Changing a nanobody against a bacterial DUF3224 protein

The surface that this nanobody covered, on a bacterial DUF3224 domain-containing protein, was a stretch of beta strands and the loops beside them. It offered exposed backbone, nonpolar side chains and scattered charges. All structures and binding outcomes here were computational estimates, and none was measured.

Target sequence: MSKTISGSFEVKLQPLESSAQDPLMGRMSIDKSFTGPLEGSSKGEMLTARTAVDSTAGYVAIEKFSGILEGKKGGFVLQHFGIMSGGNNRLILEVLPDSGTDELMGISGKMEIKRDRGHHYDFHYDLI

Starting nanobody: EVQLVESGGGLVQAGGSLRLSCVASGITIKNNIMAWYRQPPGNERDWVATIFVIFTFYADSVKGRFTVSRDNAKNTLYLQMNSLEPEDTATYYCWDYDNNIWGQGTLVTVSS

Predicted complex (target, then binder):
């Protein structure tokens, strides 16, 4: 039985030097600030790839959240897998098992992101 | 020859607006990761905005006031700057991250 909460976040995505030395591959920093029932911040990094087709891009990312989830203090890791192709955007965004700390030990879940007048999340999670 | 040329800077009153342009030649910036940076007088170069495919990201100090966009037909990156404040005074640079090419910069001065 999962709980579902929704809120908003701000995200900063800043390009970083990449060792790939390939114009179609990139690396970026992630800094997020979450508002709502999930309140806190996360930091992480993203690796990107583009193709000869303008609308096609892929990315993977890992970020570590720290803050408060519905009154419970702690952190956890979120893992991203995203593909944009043909106008479609598929994103898998999940809590890394066993990454929960403090009051969030045992957390599992997945997050959905919407870009509708800002950035919004739907977070579906379970605690032991 | 490959270059990025910024324009549209100048003197503007606080609360005003400017649109900066970054015209690319010798390369195509369509779908490239592009960014705007600014260097205030006597300070380090600060990140302002990133455009990645269709997504845009902004520094906290400019969020809600600045908008980055791209016109592929004109091979040009834009920065729309609204509600300008004296603290926005800086030389603004565009960066083609994919090719690691910087423009020469355009000076924006915001008077109180």
């Amino acid at each position: 039985m999962s709980k579902t909460i929704s809120g908003s976040f701000e995200v900063k995505l800043q390009p970083l030097e990449s060792s790939a030395q390939d114009p179609l591959m990139g690396r970026m920093s992630i800094d997020k600030s979450f508002t709502g029932p999930l309140e806190g911040s996360s930091k992480g990094e993203m690796l990107t790839a583009r193709t000869a087709v303008d609308s096609t891009a892929g990315y993977v990312a890992i970020e570590k959240f720290s803050g408060i989830l519905e009154g419970k203090k702690g952190g956890f890791v979120l893992q991203h897998f995203g593909i944009m192709s043909g106008g479609n955007n598929r994103l898998i965004l999940e809590v890394l098992p066993d990454s929960g700390t403090d009051e969030l030990m045992g957390i599992s879940g997945k997050m959905e992101i919407k870009r509708d007048r800002g950035h919004h999340y739907d977070f579906h999670y379970d605690l032991i | 020859e490959v270059q990025l040329v910024e324009s549209g800077g100048g003197l503007v009153q606080a609360g005003g607006s400017l649109r900066l342009s970054c015209v690319a030649s010798g390369i195509t910036i369509k779908n490239n990761i592009m960014a705007w940076y600014r260097q205030p007088p006597g300070n380090e170069r600060d990140w302002v905005a990133t455009i990645f495919v269709i997504f845009t990201f902004y520094a906290d100090s400019v969020k809600g006031r600045f908008t980055v966009s791209r016109d592929n037909a004109k091979n040009t990156l834009y920065l729309q700057m609204n509600s300008l404040e004296p603290e926005d005074t800086a030389t603004y640079y565009c960066w083609d991250y994919d090719n690691n090419i910087w423009g020469q910069g355009t000076l924006v001065t915001v008077s109180s």

Residues are numbered sequentially along each chain, not by an antibody scheme. Every change was made in the binder, within its CDR loops, and each variant was built on the current lead, initially the starting nanobody.

1. D98N+N100F altered CDR3, where D98 lay against target P23 and formed a salt bridge with target R50, while N100 had no steady contact. With these changes, predicted affinity fell sharply. No reliable pose emerged. Asparagine lacks the charge for a salt bridge, but the drop could not be assigned to either change alone.

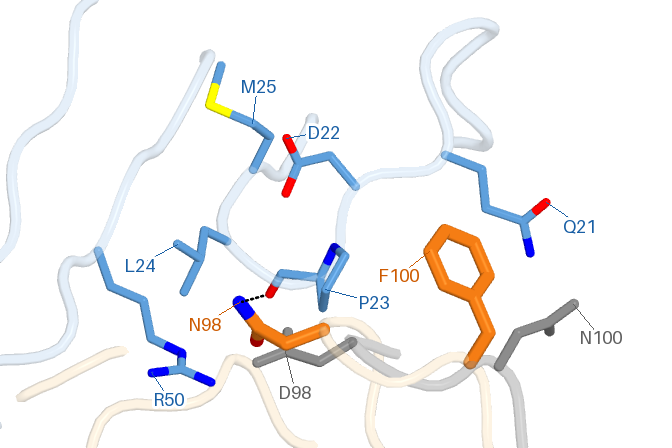
D98N+N100F near target P23 and R50, with old side chains gray, new ones orange and target residues blue. Throughout, dashed lines are the polar contacts of just the one model drawn; the text follows the consensus of the predictions, so the two can differ.

2. V53Y+N100F replaced a CDR2 valine touching target M84 and the free CDR3 asparagine. Next to the current lead, this variant was predicted to bind far worse. Its placement was uncertain. Tyrosine may have been too bulky for the valine's site, though N100F came with it.

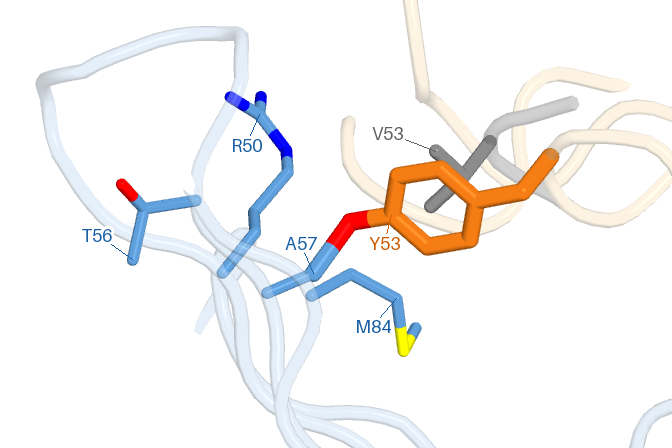
V53Y near target T56, A57 and M84.

3. I54D+Y97N changed a CDR2 isoleucine without steady contacts and a CDR3 tyrosine that rested on target P15, L16 and G26 and hydrogen-bonded to the backbone of target L16 and R27. Once both were made, the modelled interaction was severely undermined. No dependable pose remained. Losing the ring's packing may have been costly with these particular neighbours.

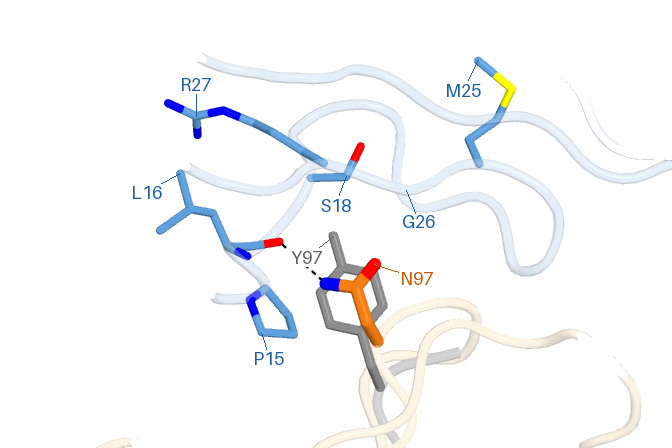
Y97N near target P15, L16, G26 and R27.

4. N31W+F57Y+D98Y touched every CDR. N31 had hydrogen bonds with target R50 and D54, F57 lay on target V11 and L13, and D98 paired with target R50. With these changes engineered in, the target was expected to find a much looser partner. The model could not place it confidently. Large rings replacing small polar groups may have crowded the interface.

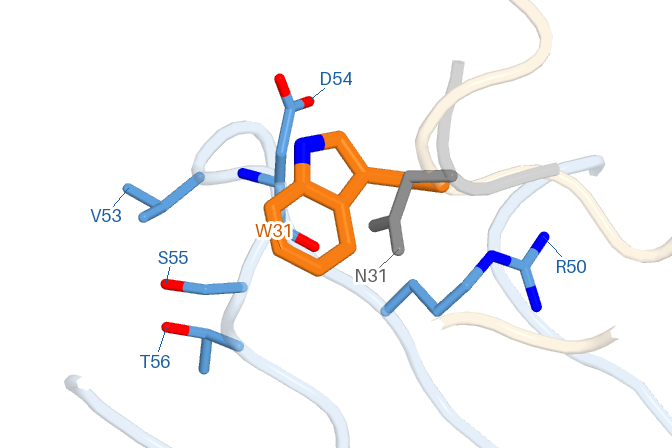
N31W, laid onto the earlier design's pose, near target R50, D54 and T56.

5. F52D+V53I changed CDR2 where F52 packed against target M28, T48 and M84, and V53 against target M84. Where these changes were made, computed affinity slipped a long way, leaving no trustworthy pose. Putting a charge on a largely nonpolar patch seemed a likelier cause than the modest enlargement of valine.

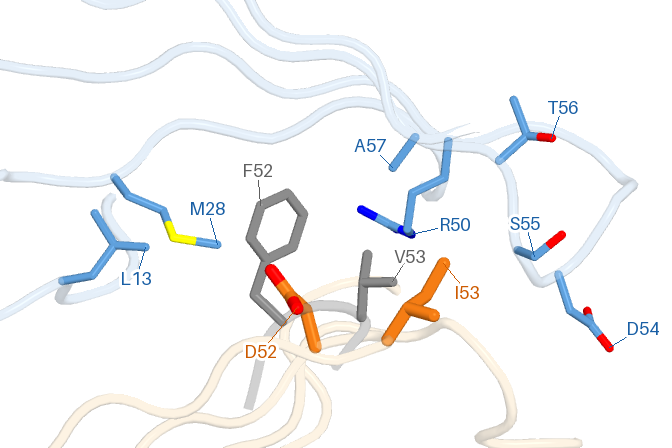
F52D+V53I, laid onto the earlier design's pose, near target L13, M28 and A57.

6. I33V+D98N shortened a CDR1 residue touching target M28 and R50 and neutralized the aspartate paired with that arginine. Predicted affinity decreased greatly, and the pose was unresolved. Thinner packing and a missing charge near target R50 could both have contributed.

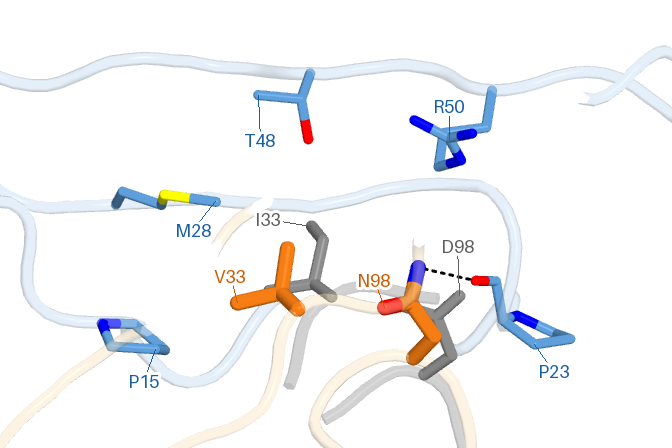
I33V+D98N near target P23, M28 and R50.

7. F52W+I54D changed the phenylalanine on target M28, T48 and M84 and the isoleucine with no steady partner. Beside the current lead, this variant was predicted to bind far better. W52 kept the old contacts and also reached target M46 and Y59, while binder N32 gained a hydrogen bond to target R50. Binder D54 made no steady contact, so the larger ring's fuller coverage of the nonpolar patch was the likelier explanation, though it was not tested alone. Both changes were carried forward.

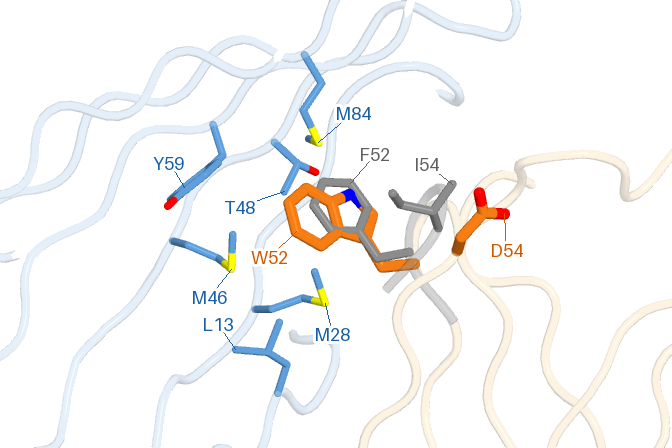
F52W+I54D near target M28, M46, T48, Y59 and M84.

8. T50P+V53F replaced a CDR2 threonine that hydrogen-bonded to the backbone of target L13 and touched target P15, and a valine that now only grazed target A57 and M84. Once these were made, the predicted interaction was badly weakened, with no settled pose. Proline lacks both the hydroxyl and the backbone NH of threonine, and phenylalanine may have been too large at 53.

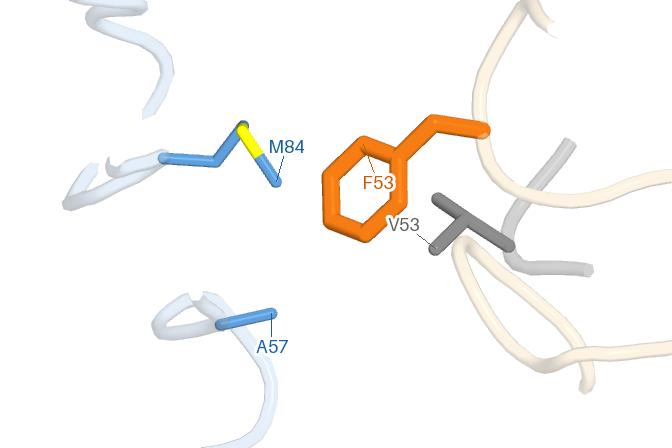
V53F near target A57 and M84.

9. N31K+Y97I changed the asparagine hydrogen-bonded to target D54 and the tyrosine spanning target P15, L16, G26 and R27. The target was predicted to find this binder a far looser partner. K31 made hydrogen bonds with target R50, T51 and A52, but I97 touched only target P15. The loss of CDR3's bonds to the target backbone may have outweighed the new contacts.

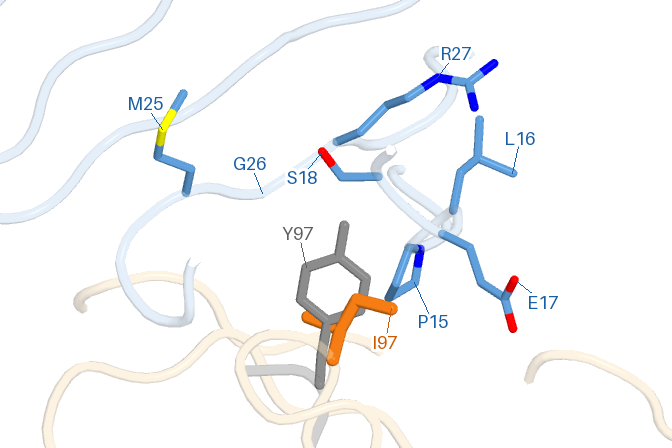
Y97I near target P15, L16, G26 and R27.

10. T50L+Y97L put leucine in place of the threonine bonded to target L13 and the tyrosine bonded to target L16 and R27. Here the binder's modelled affinity dropped steeply, and no credible pose was found. Leucine's side chain cannot hydrogen-bond, so it probably made a poor partner for this exposed backbone.

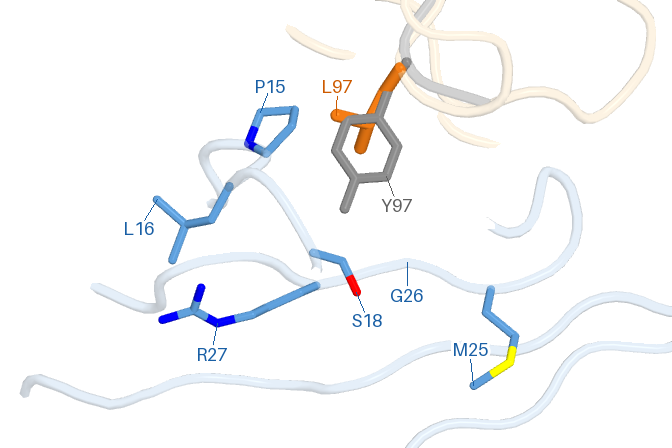
Y97L, laid onto the earlier design's pose, near target P15, L16 and R27.

11. T50A+Y58R trimmed the threonine at target L13 and P15 and replaced a CDR2 tyrosine that brushed target K12. With this pair, affinity was expected to decrease greatly. The complex could not be modelled with confidence. Alanine removed the hydroxyl, and arginine put positive charge near a lysine, so either might have hurt.

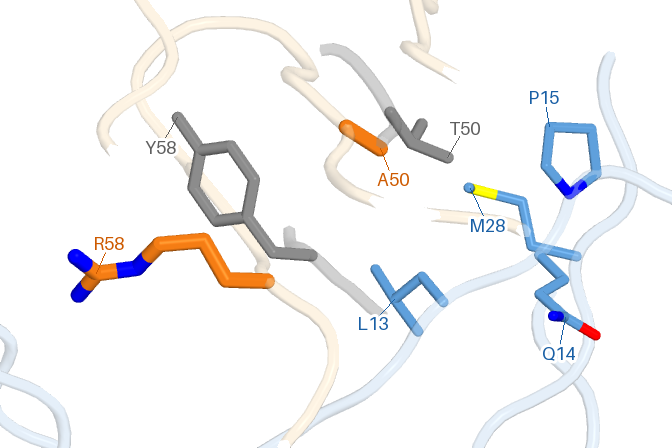
T50A+Y58R near target L13, Q14 and P15.

12. N32E+F55N changed the CDR1 asparagine bonded to target R50 and the CDR2 phenylalanine lying on target M84 and R115. Against the current lead, predicted binding was much worse, and the pose was uncertain. Glutamate might seem a natural partner for arginine, but any benefit may have been swamped by losing the ring at 55.

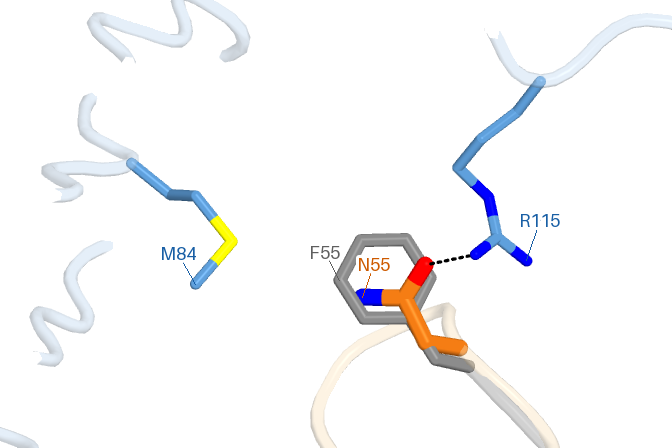
F55N near target M84 and R115.

13. F55Y+N99F added a hydroxyl to the ring on target M84 and R115 and replaced a CDR3 asparagine that skimmed target P23. Once both were made, the computed interaction was heavily undermined. Y55 kept its packing and added a hydrogen bond to target N89, while F99 found no steady partner. These contacts did not explain so large a loss.

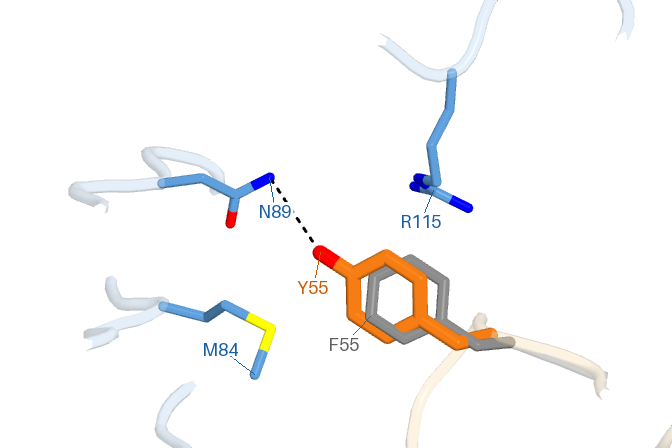
F55Y near target M84, N89 and R115.

14. F55Y+Y97K changed the ring on target M84 and R115 and the tyrosine bonded to the backbone of target L16 and R27. With these built in, the target was expected to find a much weaker partner. Y55 retained its packing, and K97 touched target P15 and L16 but made no backbone bonds. That loss plausibly mattered, although F55Y could also have contributed.

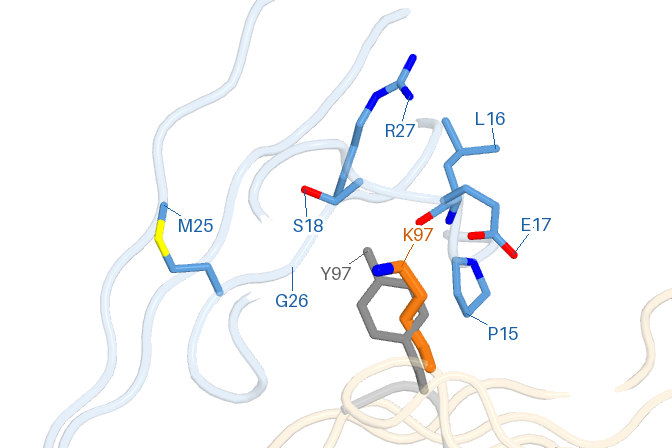
Y97K near target P15, L16 and R27.

15. N31D+F57H+N99V changed the residues meeting, respectively, target D54, target V11 and L13, and the edge of target P23. Where these were made, predicted affinity slid far, and no convincing pose survived. Binder D31 may have repelled target D54, and the more polar histidine may have suited its nonpolar site poorly.

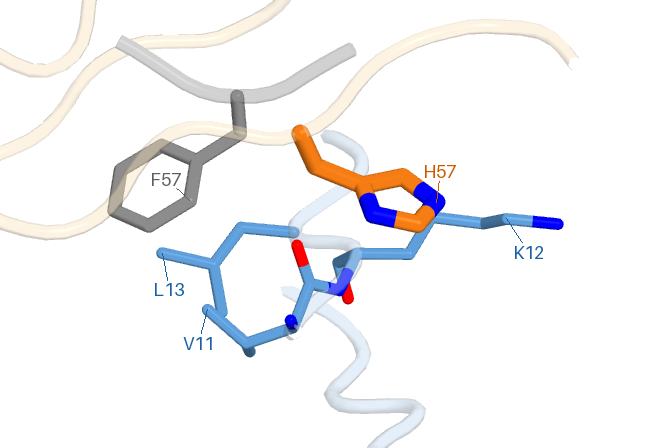
F57H near target V11, K12 and L13.

16. Y97N+D98N+N100F rebuilt CDR3, replacing the tyrosine bonded to target L16 and R27, the aspartate paired with target R50, and the asparagine without steady contacts. With all three, predicted affinity increased. N97 kept the backbone hydrogen bonds, N98 traded the salt bridge for a bond to the backbone of target P23, and F100 packed against target E17, S18 and Q21. These changes had appeared in losing variants 1 and 3, so they probably depended on one another, on W52, or both. All were carried forward.

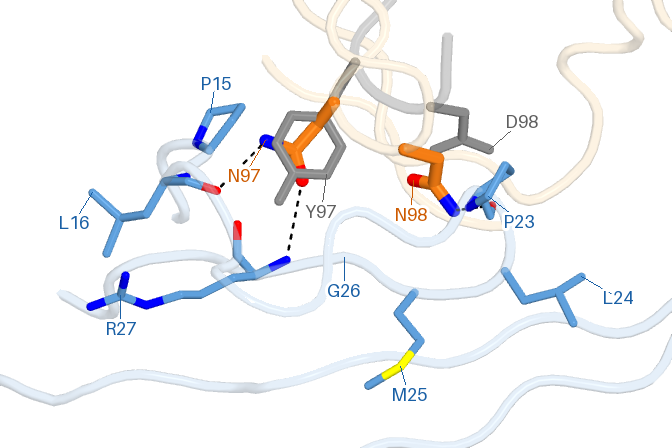
Y97N+D98N near target P15, L16, P23 and R27.

17. F55M+N98D replaced the ring on target M84 and R115 and the asparagine bonded to the backbone of target P23. Next to the current lead, this variant was predicted to bind far worse. M55 kept the same partners and D98 restored the salt bridge to target R50, but both N98's backbone bond and N97's bond to target R27 were lost. The rebuilt loop may have needed those bonds more than the charge, though flexible methionine may also have packed less well.

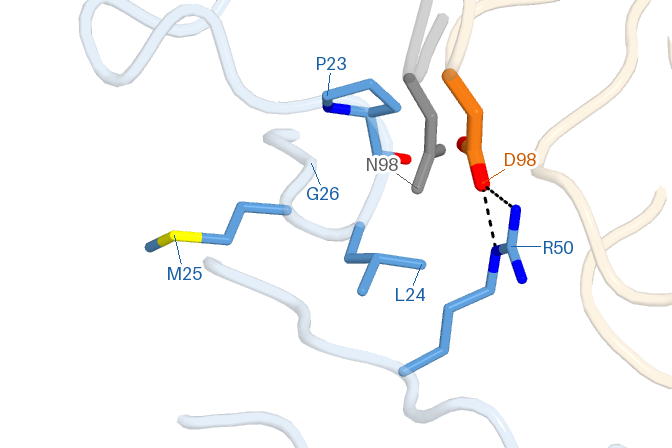
N98D near target P23, M25 and R50.

18. K30A+N32S shortened a CDR1 lysine that formed a salt bridge with target D54 and the asparagine bonded to target R50. Once these were made, the modelled interaction was strengthened. A30 still touched target D54 and hydrogen-bonded through its backbone to target R50, which S32 only grazed. Smaller side chains may have let the loop settle closer, though the contacts did not clearly explain the gain. Both changes were kept.

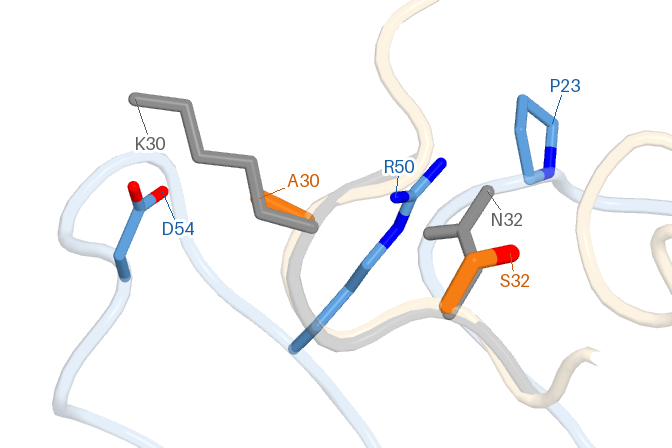
K30A+N32S near target P23, R50 and D54.

Variant 18 was the best design overall, carrying K30A+N32S+F52W+I54D+Y97N+D98N+N100F. It had a confidently modelled interface and was predicted to bind far better than the starting nanobody.

Final nanobody: EVQLVESGGGLVQAGGSLRLSCVASGITIANSIMAWYRQPPGNERDWVATIWVDFTFYADSVKGRFTVSRDNAKNTLYLQMNSLEPEDTATYYCWDNNNFIWGQGTLVTVSS

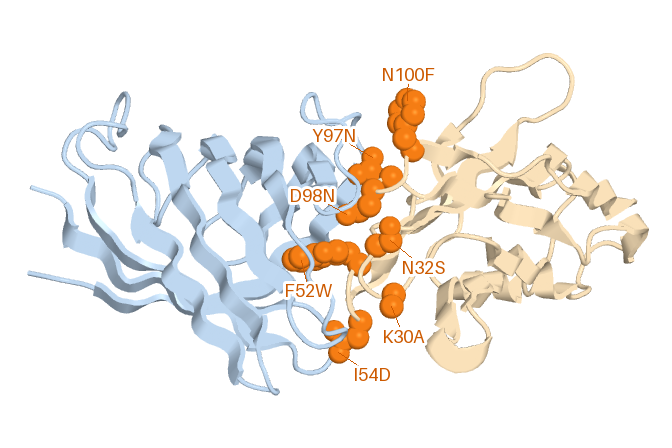
The whole final complex, with the target pale blue, the binder pale orange and side chains that differ from the start as orange spheres.

For this target, the predictions favored aromatic packing in CDR2: tryptophan at binder position 52 over target M28, M46, T48, Y59 and M84, phenylalanine at 55 on target M84 and R115, and phenylalanine at 57 on target V11 and L13. Binder I33 added nonpolar contact with target P15 and M28.

Around that packing, they favored small polar residues meeting the target backbone: binder T50 at target L13, N31 at target V53, D54 and T56, N97 at target L16 and R27, and N98 at target P23 and M25. The CDR3 asparagines were favored as a set with F100, in a binder already carrying W52. Alanine at 30 and serine at 32 were favored together. Framework D60 and K63 formed salt bridges with target K12 and E10 but were never varied.

The predictions disfavored variants with a charge at 52, a ring at 53, replacements at 31, 50, 55 or 57, or isoleucine, leucine or lysine at 97. Because changes always came in groups, these remained cautions rather than verdicts on single residues. Salt bridges from binder positions 30 and 98 were not worth keeping at all costs, since the best predicted design had neither.